# Side-chain swaps in a minibinder against an archaeal Roadblock/LAMTOR2 protein

The starting design was a 77-residue minibinder that laid two helices against a mostly helical face of its target, the Roadblock/LAMTOR2 domain-containing protein from a Nitrososphaeria archaeon. All structures and binding outcomes here were computed, and none was measured in an experiment.

Target sequence: MPEESLMELCRRLVASSRESLESAMVVTEDGVILAHNPVDRVNEDAAAVGAAVVAGLKYISEHYGLGKVSRFDVDLVSGGARRKLVMKPMEGGKILILITSQRPNLGLIDLLLEQVR

Starting binder sequence: SEEVEEIEKEIEEKEEVLEILDKLERILKKLLKRREKEKDGEENEAIIELIKEVLDFLDDVKEITEKSIEELEEALS

Backbone model:
């Protein structure tokens, strides 16, 4: 059985989000973008920020014995607009990074993320 | 001894973390320079501030990591 590619994963998450996600991407721990959706919208800033935050938090959590980093969310506020940057470590040293709409369905996003390994 | 080998492995792992953080800092600094040359806007300014905050965070993580390596090296001596 063929496995879902990273590009297919990003597309599925955005499509299944009912407009709660503007974009999804998968990056390596050192900031290389492996996949993204929409395919014509690459966010190099989000990729580098997400990789850096996850890398730093993983070390801090290990250093203090706090457990595994499961997910980290950042609220982004610009003028009257609010969005979330969601970062989730994946297997194999990959990081899923999501950028939400302004009024996302957080419960749906939580459900979609439970299926990501 | 096994204790010395475990300490040396831990130092090596922390040095690998520093290498990853250095690479990420270089990427973020390039992105920051590019963003600072672009025309203004509230979104651009917010992204610039976010990158600066993350760079400050990485500096703190690196300091903690470096101090941990120093402590481990002292344990070997």
């Amino acid at each position: 059985m063929p496995e879902e590619s990273l590009m297919e994963l990003c597309r599925r998450l955005v499509a299944s989000s009912r407009e709660s996600l503007e974009s999804a991407m998968v990056v390596t721990e050192d900031g290389v973008i492996l996949a993204h959706n929409p395919v014509d919208r690459v966010n190099e800033d989000a990729a580098a920020v997400g990789a850096a935050v996850v890398a730093g938090l993983k070390y801090i959590s290990e250093h203090y014995g706090l457990g595994k980093v499961s997910r980290f969310d950042v609220d982004l506020v610009s003028g009257g607009a609010r969005r979330k940057l969601v970062m989730k470590p994946m297997e194999g040293g990959k990081i899923l990074i999501l950028i939400t709409s302004q009024r996302p369905n957080l419960g749906l996003i939580d459900l979609l993320l439970e299926q990501v390994r | 001894s096994e204790e010395v080998e475990e300490i040396e492995k831990e130092i090596e792992e922390k040095e690998e973390v520093l290498e990853i953080l250095d690479k990420l800092e270089r990427i973020l600094k390039k992105l920051l320079k590019r963003r600072e040359k672009e025309k203004d806007g509230e979104e651009n300014e917010a992204i610039i501030e976010l990158i600066k905050e993350v760079l400050d965070f990485l500096d703190d993580v690196k300091e903690i990591t470096e101090k941990s390596i120093e402590e481990l090296e002292e344990a070997l001596s």

In the middle of the interface, binder L24 and L28 from helix 1 and L50, V54, F57, L58 and V61 from helix 2 covered a largely nonpolar stretch between target A48 and I60. Binder K23, R34 and R35 formed salt bridges with target D30, E44 and D45, respectively, while binder K14, V17 and T65 gathered around target Y59.

Each design was made from the best sequence so far, called the parent sequence, and compared with it. All swaps were in the binder.

## Design 1: I51L

Binder I51, on helix 2, only grazed target D45 and V49. With I51L, predicted binding stayed about where it was, and the parent sequence was kept. Leucine grazed the same residues, suggesting that either branching pattern suited this marginal position.

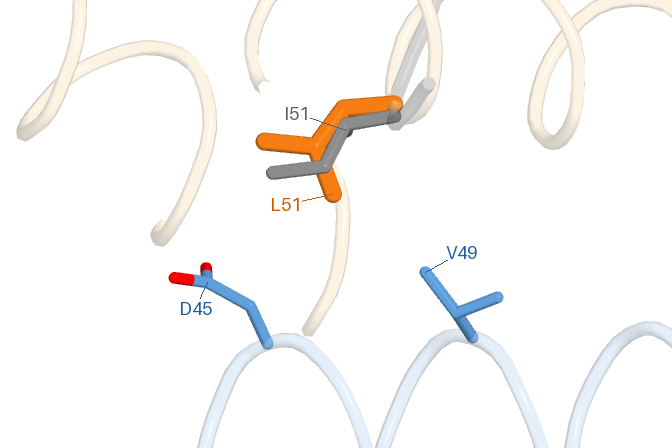
I51L beside target D45 and V49, with the old side chain gray, the new one orange and target residues blue. Throughout, dashed lines are the polar contacts of just the one model drawn; the text counts only contacts that most of the models share.

## Design 2: V54L

Binder V54, on helix 2, rested against target V49 and V53. V54L was expected to weaken binding greatly and was dropped. No reliable bound arrangement emerged, perhaps because the target valines left too little room for a longer side chain.

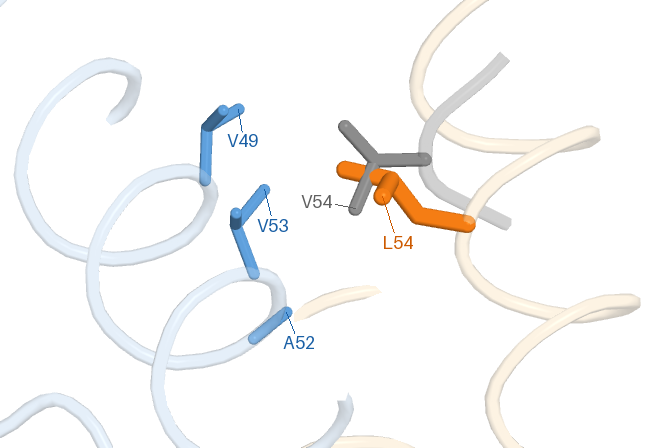
V54L with target V49, A52 and V53.

## Design 3: L58F

One turn along, binder L58 covered target A52. In the L58F mutant, predicted binding was sharply diminished, so leucine stayed. The binder could not be placed with confidence. Alanine lets a neighboring helix approach closely, and a rigid ring may have prevented that approach.

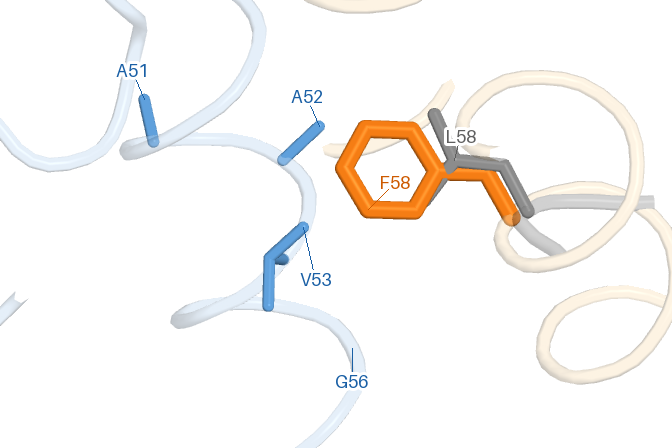
L58F laid onto the parent's pose, with target A51, A52, V53 and G56.

## Design 4: L31F

Binder L31, on helix 1, lay against target E44. As far as modelled binding went, L31F was strongly detrimental and was discarded. The complex became uncertain, leaving no dependable contacts to inspect, although crowding by the ring was a plausible cause.

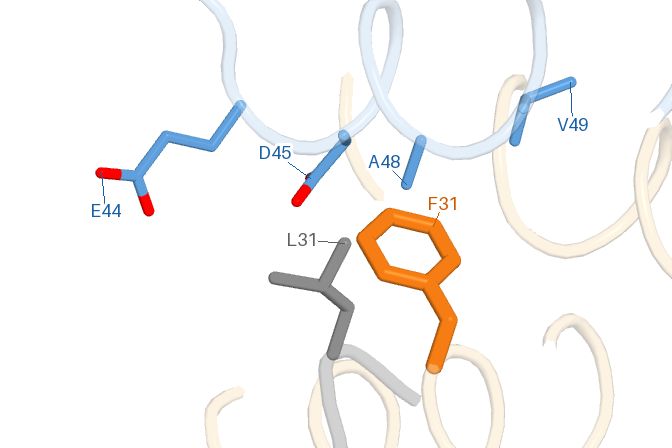
L31F with target E44, D45, A48 and V49.

## Design 5: R34K and N44I

Binder R34, on helix 1, formed a salt bridge with target E44, while binder N44, on helix 2, had no consistent target contact. Relative to the parent sequence, R34K with N44I was predicted to favor complex formation, and both were carried forward.

K34 kept the positive charge but only brushed target E44, and I44 found no steady partner. These contacts did not explain the gain, and neither swap could be credited alone.

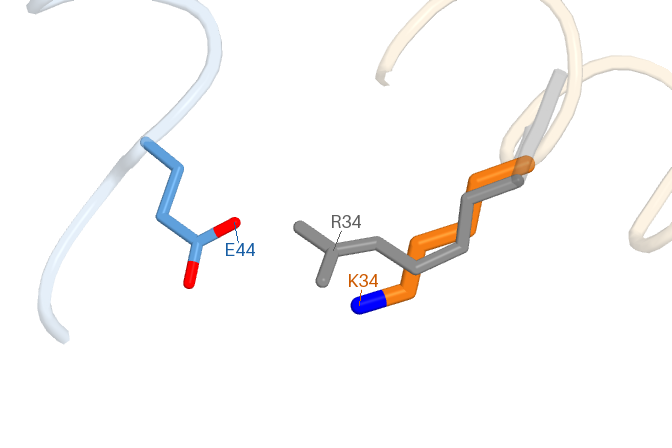
R34K beside target E44.

## Design 6: R35E

Binder R35, on helix 1, leaned on target D45 and formed a salt bridge with it. With R35E, computed binding went down steeply, and arginine was retained.

E35 still lay against target D45, probably turning attraction into repulsion. Elsewhere, binder L50 gained contact with target V74, while binder V61 and I64 lost target Y59 and H63, respectively.

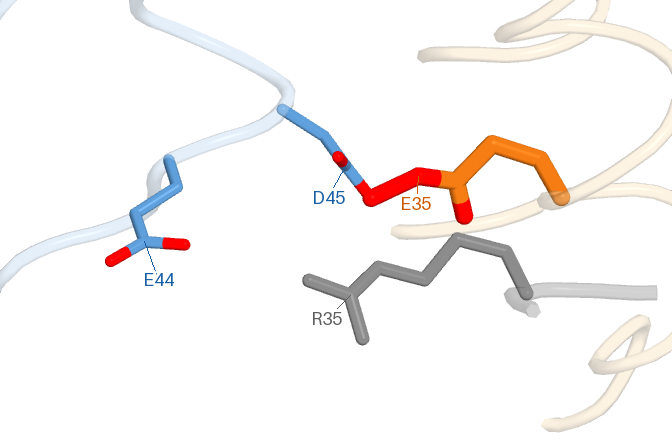
R35E with target E44 and D45.

## Design 7: L28K and I64F

Binder L28 covered target A48 and V49, and binder I64, on helix 2, touched target H63. Together, L28K and I64F were expected to weaken binding, and neither was kept.

The binder sat differently, with K28 making no stable target contact and F64 meeting target Y64. Burying lysine against a nonpolar patch is costly and may have prompted the shift, but the ring could also have contributed.

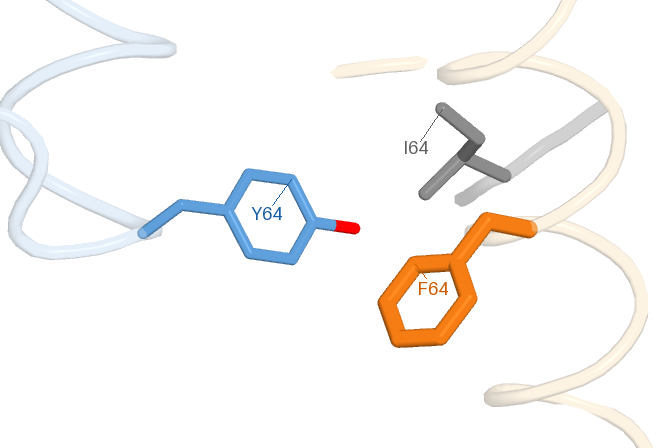
I64F beside target Y64, with the old binder laid onto the new pose.

## Design 8: L21S and E42H

Binder L21, on helix 1, lightly touched target A55 and G56, while binder E42, on helix 2, made a backbone hydrogen bond to target S78. In the mutant carrying L21S and E42H, predicted binding was greatly diminished, and the pair was dropped. No trustworthy placement was found. Lost nonpolar bulk at binder position 21 was one possible cause, though this design could not separate the swaps.

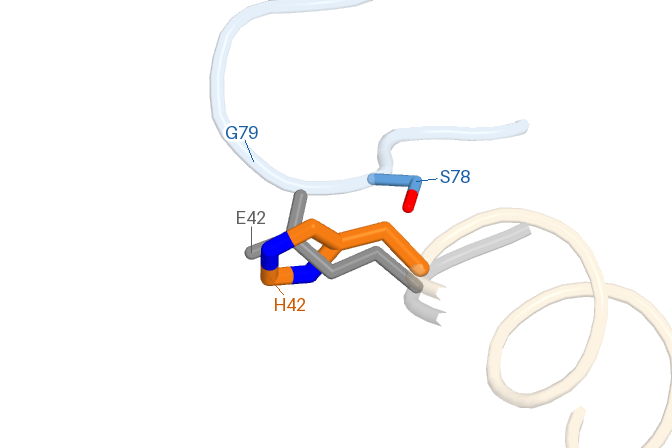
E42H laid onto the parent's pose, with target S78 and G79.

## Design 9: L21A

This swap shortened binder L21, at the edge of target A55 and G56, to a methyl group. For modelled binding, L21A was highly detrimental and was set aside. The bound arrangement was unresolved. Despite its light contact, leucine may have filled space between the binder helices and these small target residues.

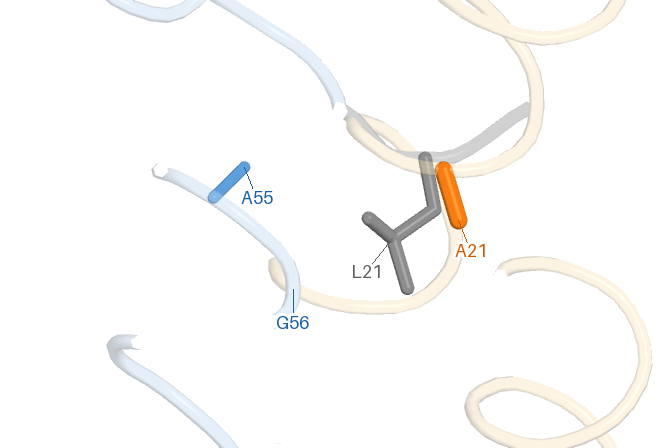
L21A laid onto the parent's pose, with target A55 and G56.

## Design 10: L21E

Here binder L21, near target A55 and G56, became an acid of roughly similar size. Relative to the parent sequence, L21E was predicted to strongly disfavor complex formation, so leucine remained. Again the binder had no convincing placement. Taken with serine and alanine, this suggested that the position needed both bulk and nonpolar character.

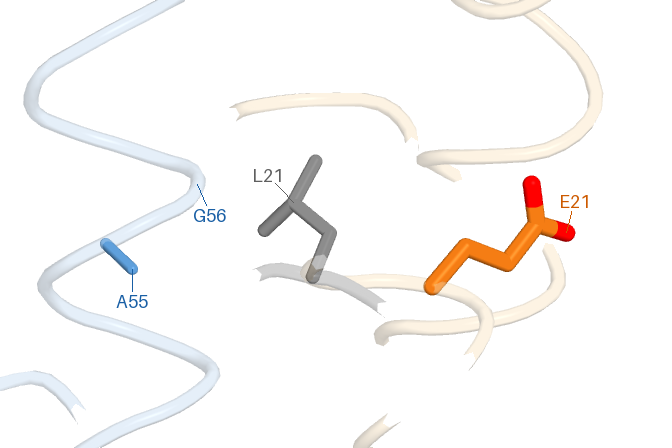
L21E laid onto the parent's pose, with target A55 and G56.

## Design 11: K14R and I64N

Binder K14, on helix 1, hydrogen-bonded to target Y59, and binder I64 rested on target H63. With K14R and I64N, predicted binding fell a long way, and both were discarded.

R14 only skimmed target Y59 and H63. N64 lay against target Y59 and hydrogen-bonded to it, and binder F57 gained target I60. The new contacts apparently did not make up for the old ones, though each swap's share was unknown.

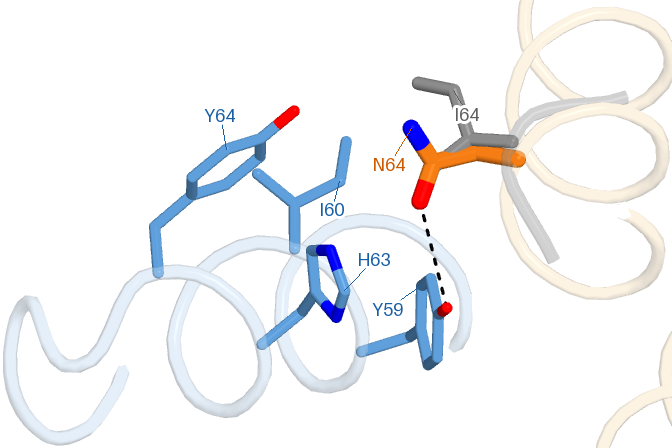
I64N with target Y59, I60, H63 and Y64.

## Design 12: I20V

Binder I20, on helix 1, made only glancing contact with target E29 and A55. I20V was expected to leave binding about as it was, and the parent sequence stood. The smaller valine settled against target loop residue D30, a contact that seemed insufficient by itself to help.

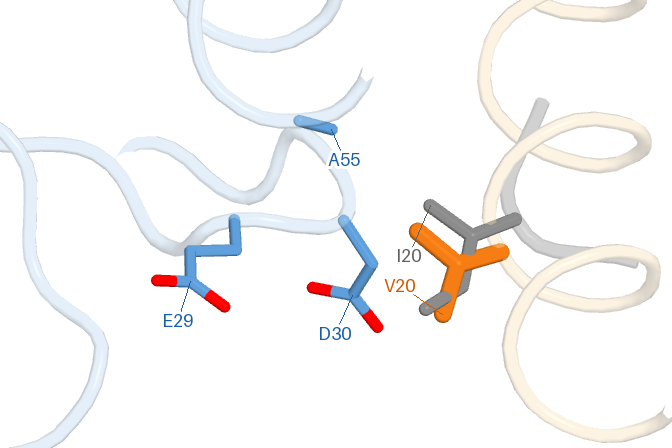
I20V with target E29, D30 and A55.

## Design 13: L28F

Binder L28, over target A48 and V49, was now changed alone. In the L28F mutant, computed binding was severely diminished, and the swap was dropped. No dependable complex was obtained. Since phenylalanine is also nonpolar, the patch probably required leucine's size and shape as well as its greasiness.

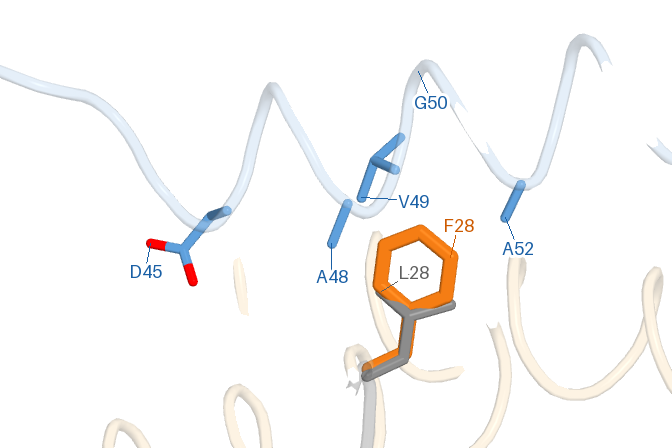
L28F laid onto the parent's pose, with target D45, A48, V49, G50 and A52.

## Design 14: R35Y

Binder R35, the salt-bridge partner of target D45, became an uncharged aromatic residue. As far as predicted binding went, R35Y was very detrimental and was not kept. The binder's position was uncertain. Both tyrosine and glutamate removed the positive charge, pointing to the salt bridge as a likely anchor.

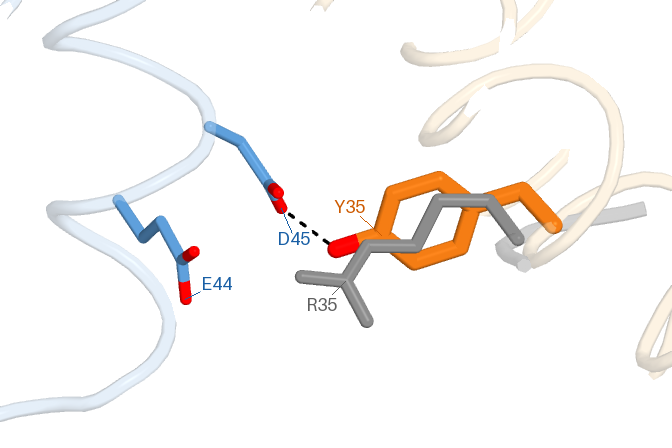
R35Y with target E44 and D45.

## Design 15: V61R

Binder V61 nestled among target G56, Y59 and I60. Relative to the parent sequence, V61R seemed to disfavor the modelled complex heavily, so valine stayed. No clear binding arrangement remained. A long, charged side chain probably could neither fit this nonpolar hollow nor stay hydrated there.

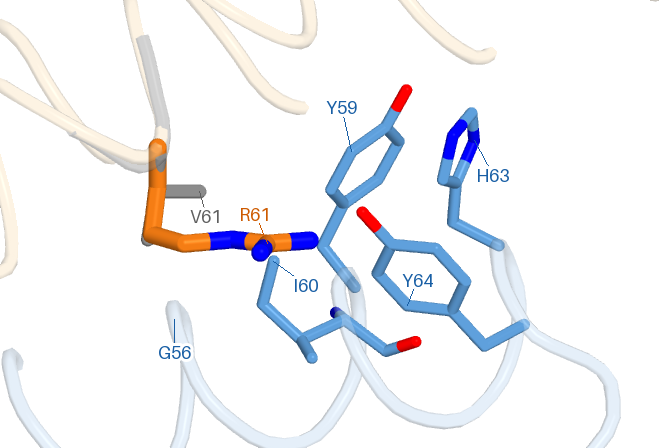
V61R laid onto the parent's pose, with target G56, Y59, I60, H63 and Y64.

## Design 16: E42Q

Binder E42 met target S78 through a backbone hydrogen bond. With E42Q, predicted binding essentially stayed put, as did the parent sequence. Q42 kept that bond, which apparently did not depend on the side chain's negative charge.

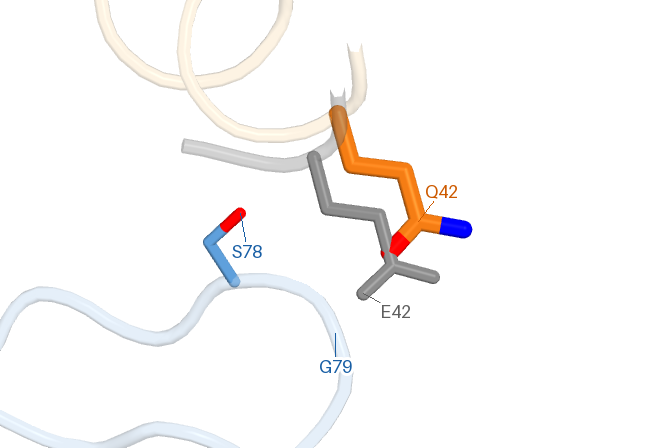
E42Q with target S78 and G79.

## Design 17: L50Y

Binder L50, on helix 2, sat against target V49. L50Y was expected to weaken binding substantially and was discarded. Tyrosine kept target V49 and also reached target L76 on a strand, so the contacts alone did not explain the loss. Crowding or burial of the hydroxyl may have outweighed the added packing.

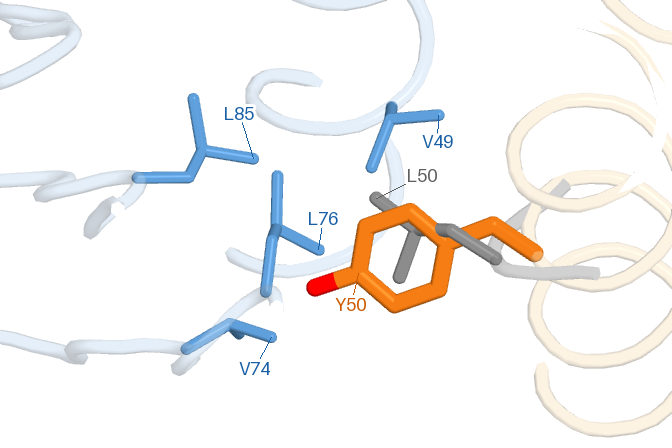
L50Y with target V49, V74, L76 and L85.

## Design 18: I20L

Binder I20, just within reach of target E29 and A55, was exchanged for its isomer. In the I20L mutant, predicted binding was enhanced, and the swap joined R34K and N44I in the parent sequence.

L20 rested against target D30. Valine had done so without benefit, so the gain may have come from leucine's shape or from its greater preference for helices over the β-branched isoleucine and valine.

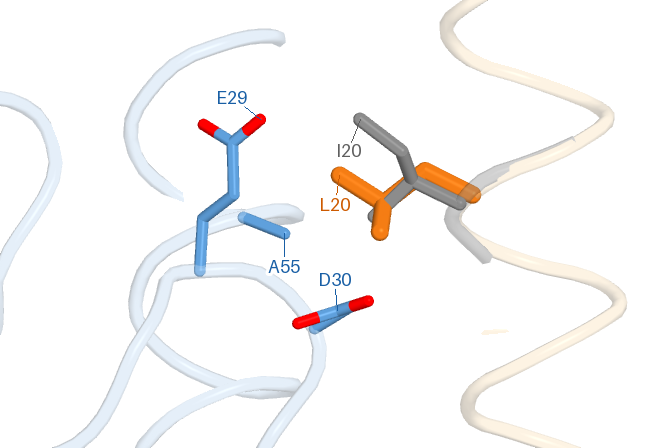
I20L with target E29, D30 and A55.

## Design 19: T65A

Binder T65, on helix 2, lay against target Y59. For computed binding, T65A was beneficial and was carried forward. Alanine kept the same contact. It may have helped by removing a hydroxyl beside the ring or by stabilizing the helix.

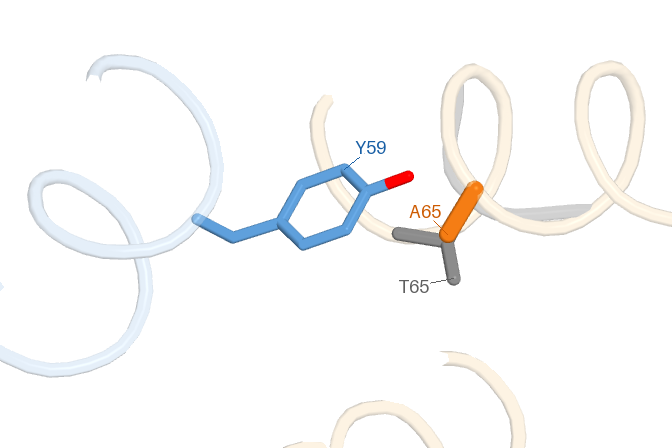
T65A beside target Y59.

## The design with I20L, R34K, N44I and T65A

Design 19 was the best overall, with a confidently modelled interface and far better predicted binding than the starting design.

Final binder sequence: SEEVEEIEKEIEEKEEVLELLDKLERILKKLLKKREKEKDGEEIEAIIELIKEVLDFLDDVKEIAEKSIEELEEALS

The central packing was preserved. In this model, binder L21 rested on target A55 and binder K34 formed a salt bridge with target E44. Binder E13 sat near the like-charged target E62, a pairing that no swap tested.

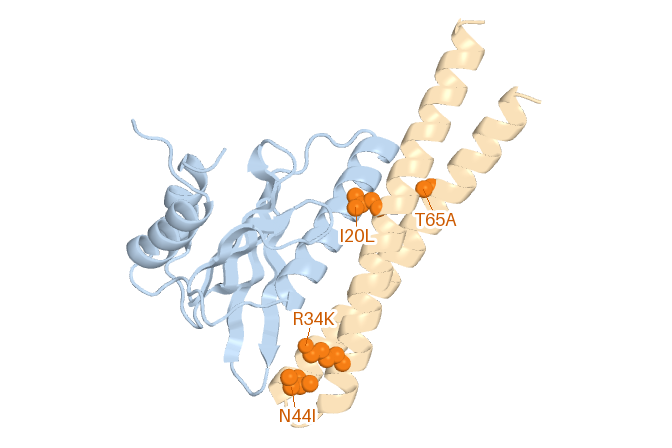
The final complex, with the target pale blue, the binder pale orange and the side chains changed by I20L, R34K, N44I and T65A as orange spheres.

## What this target wants from a binder

The predictions favored closely fitted aliphatic side chains along the target's helical face: leucine at binder positions 21, 28, 31, 50 and 58, and valine at 54 and 61. They disfavored aromatic rings at 28, 31, 50 and 58, leucine at 54, arginine at 61, and small or charged residues at 21.

Around that core, the favored design set binder K23, K34 and R35 against target D30, E44 and D45, and both replacements of R35 were very costly. It also kept binder K14 on target Y59 and binder I64 on target H63, though neither was tested alone.

The predicted gains came at the margins, from leucine at binder position 20, alanine at 65, and R34K together with N44I. Overall, the predictions favored refining the rim while keeping extra bulk and charge out of the center.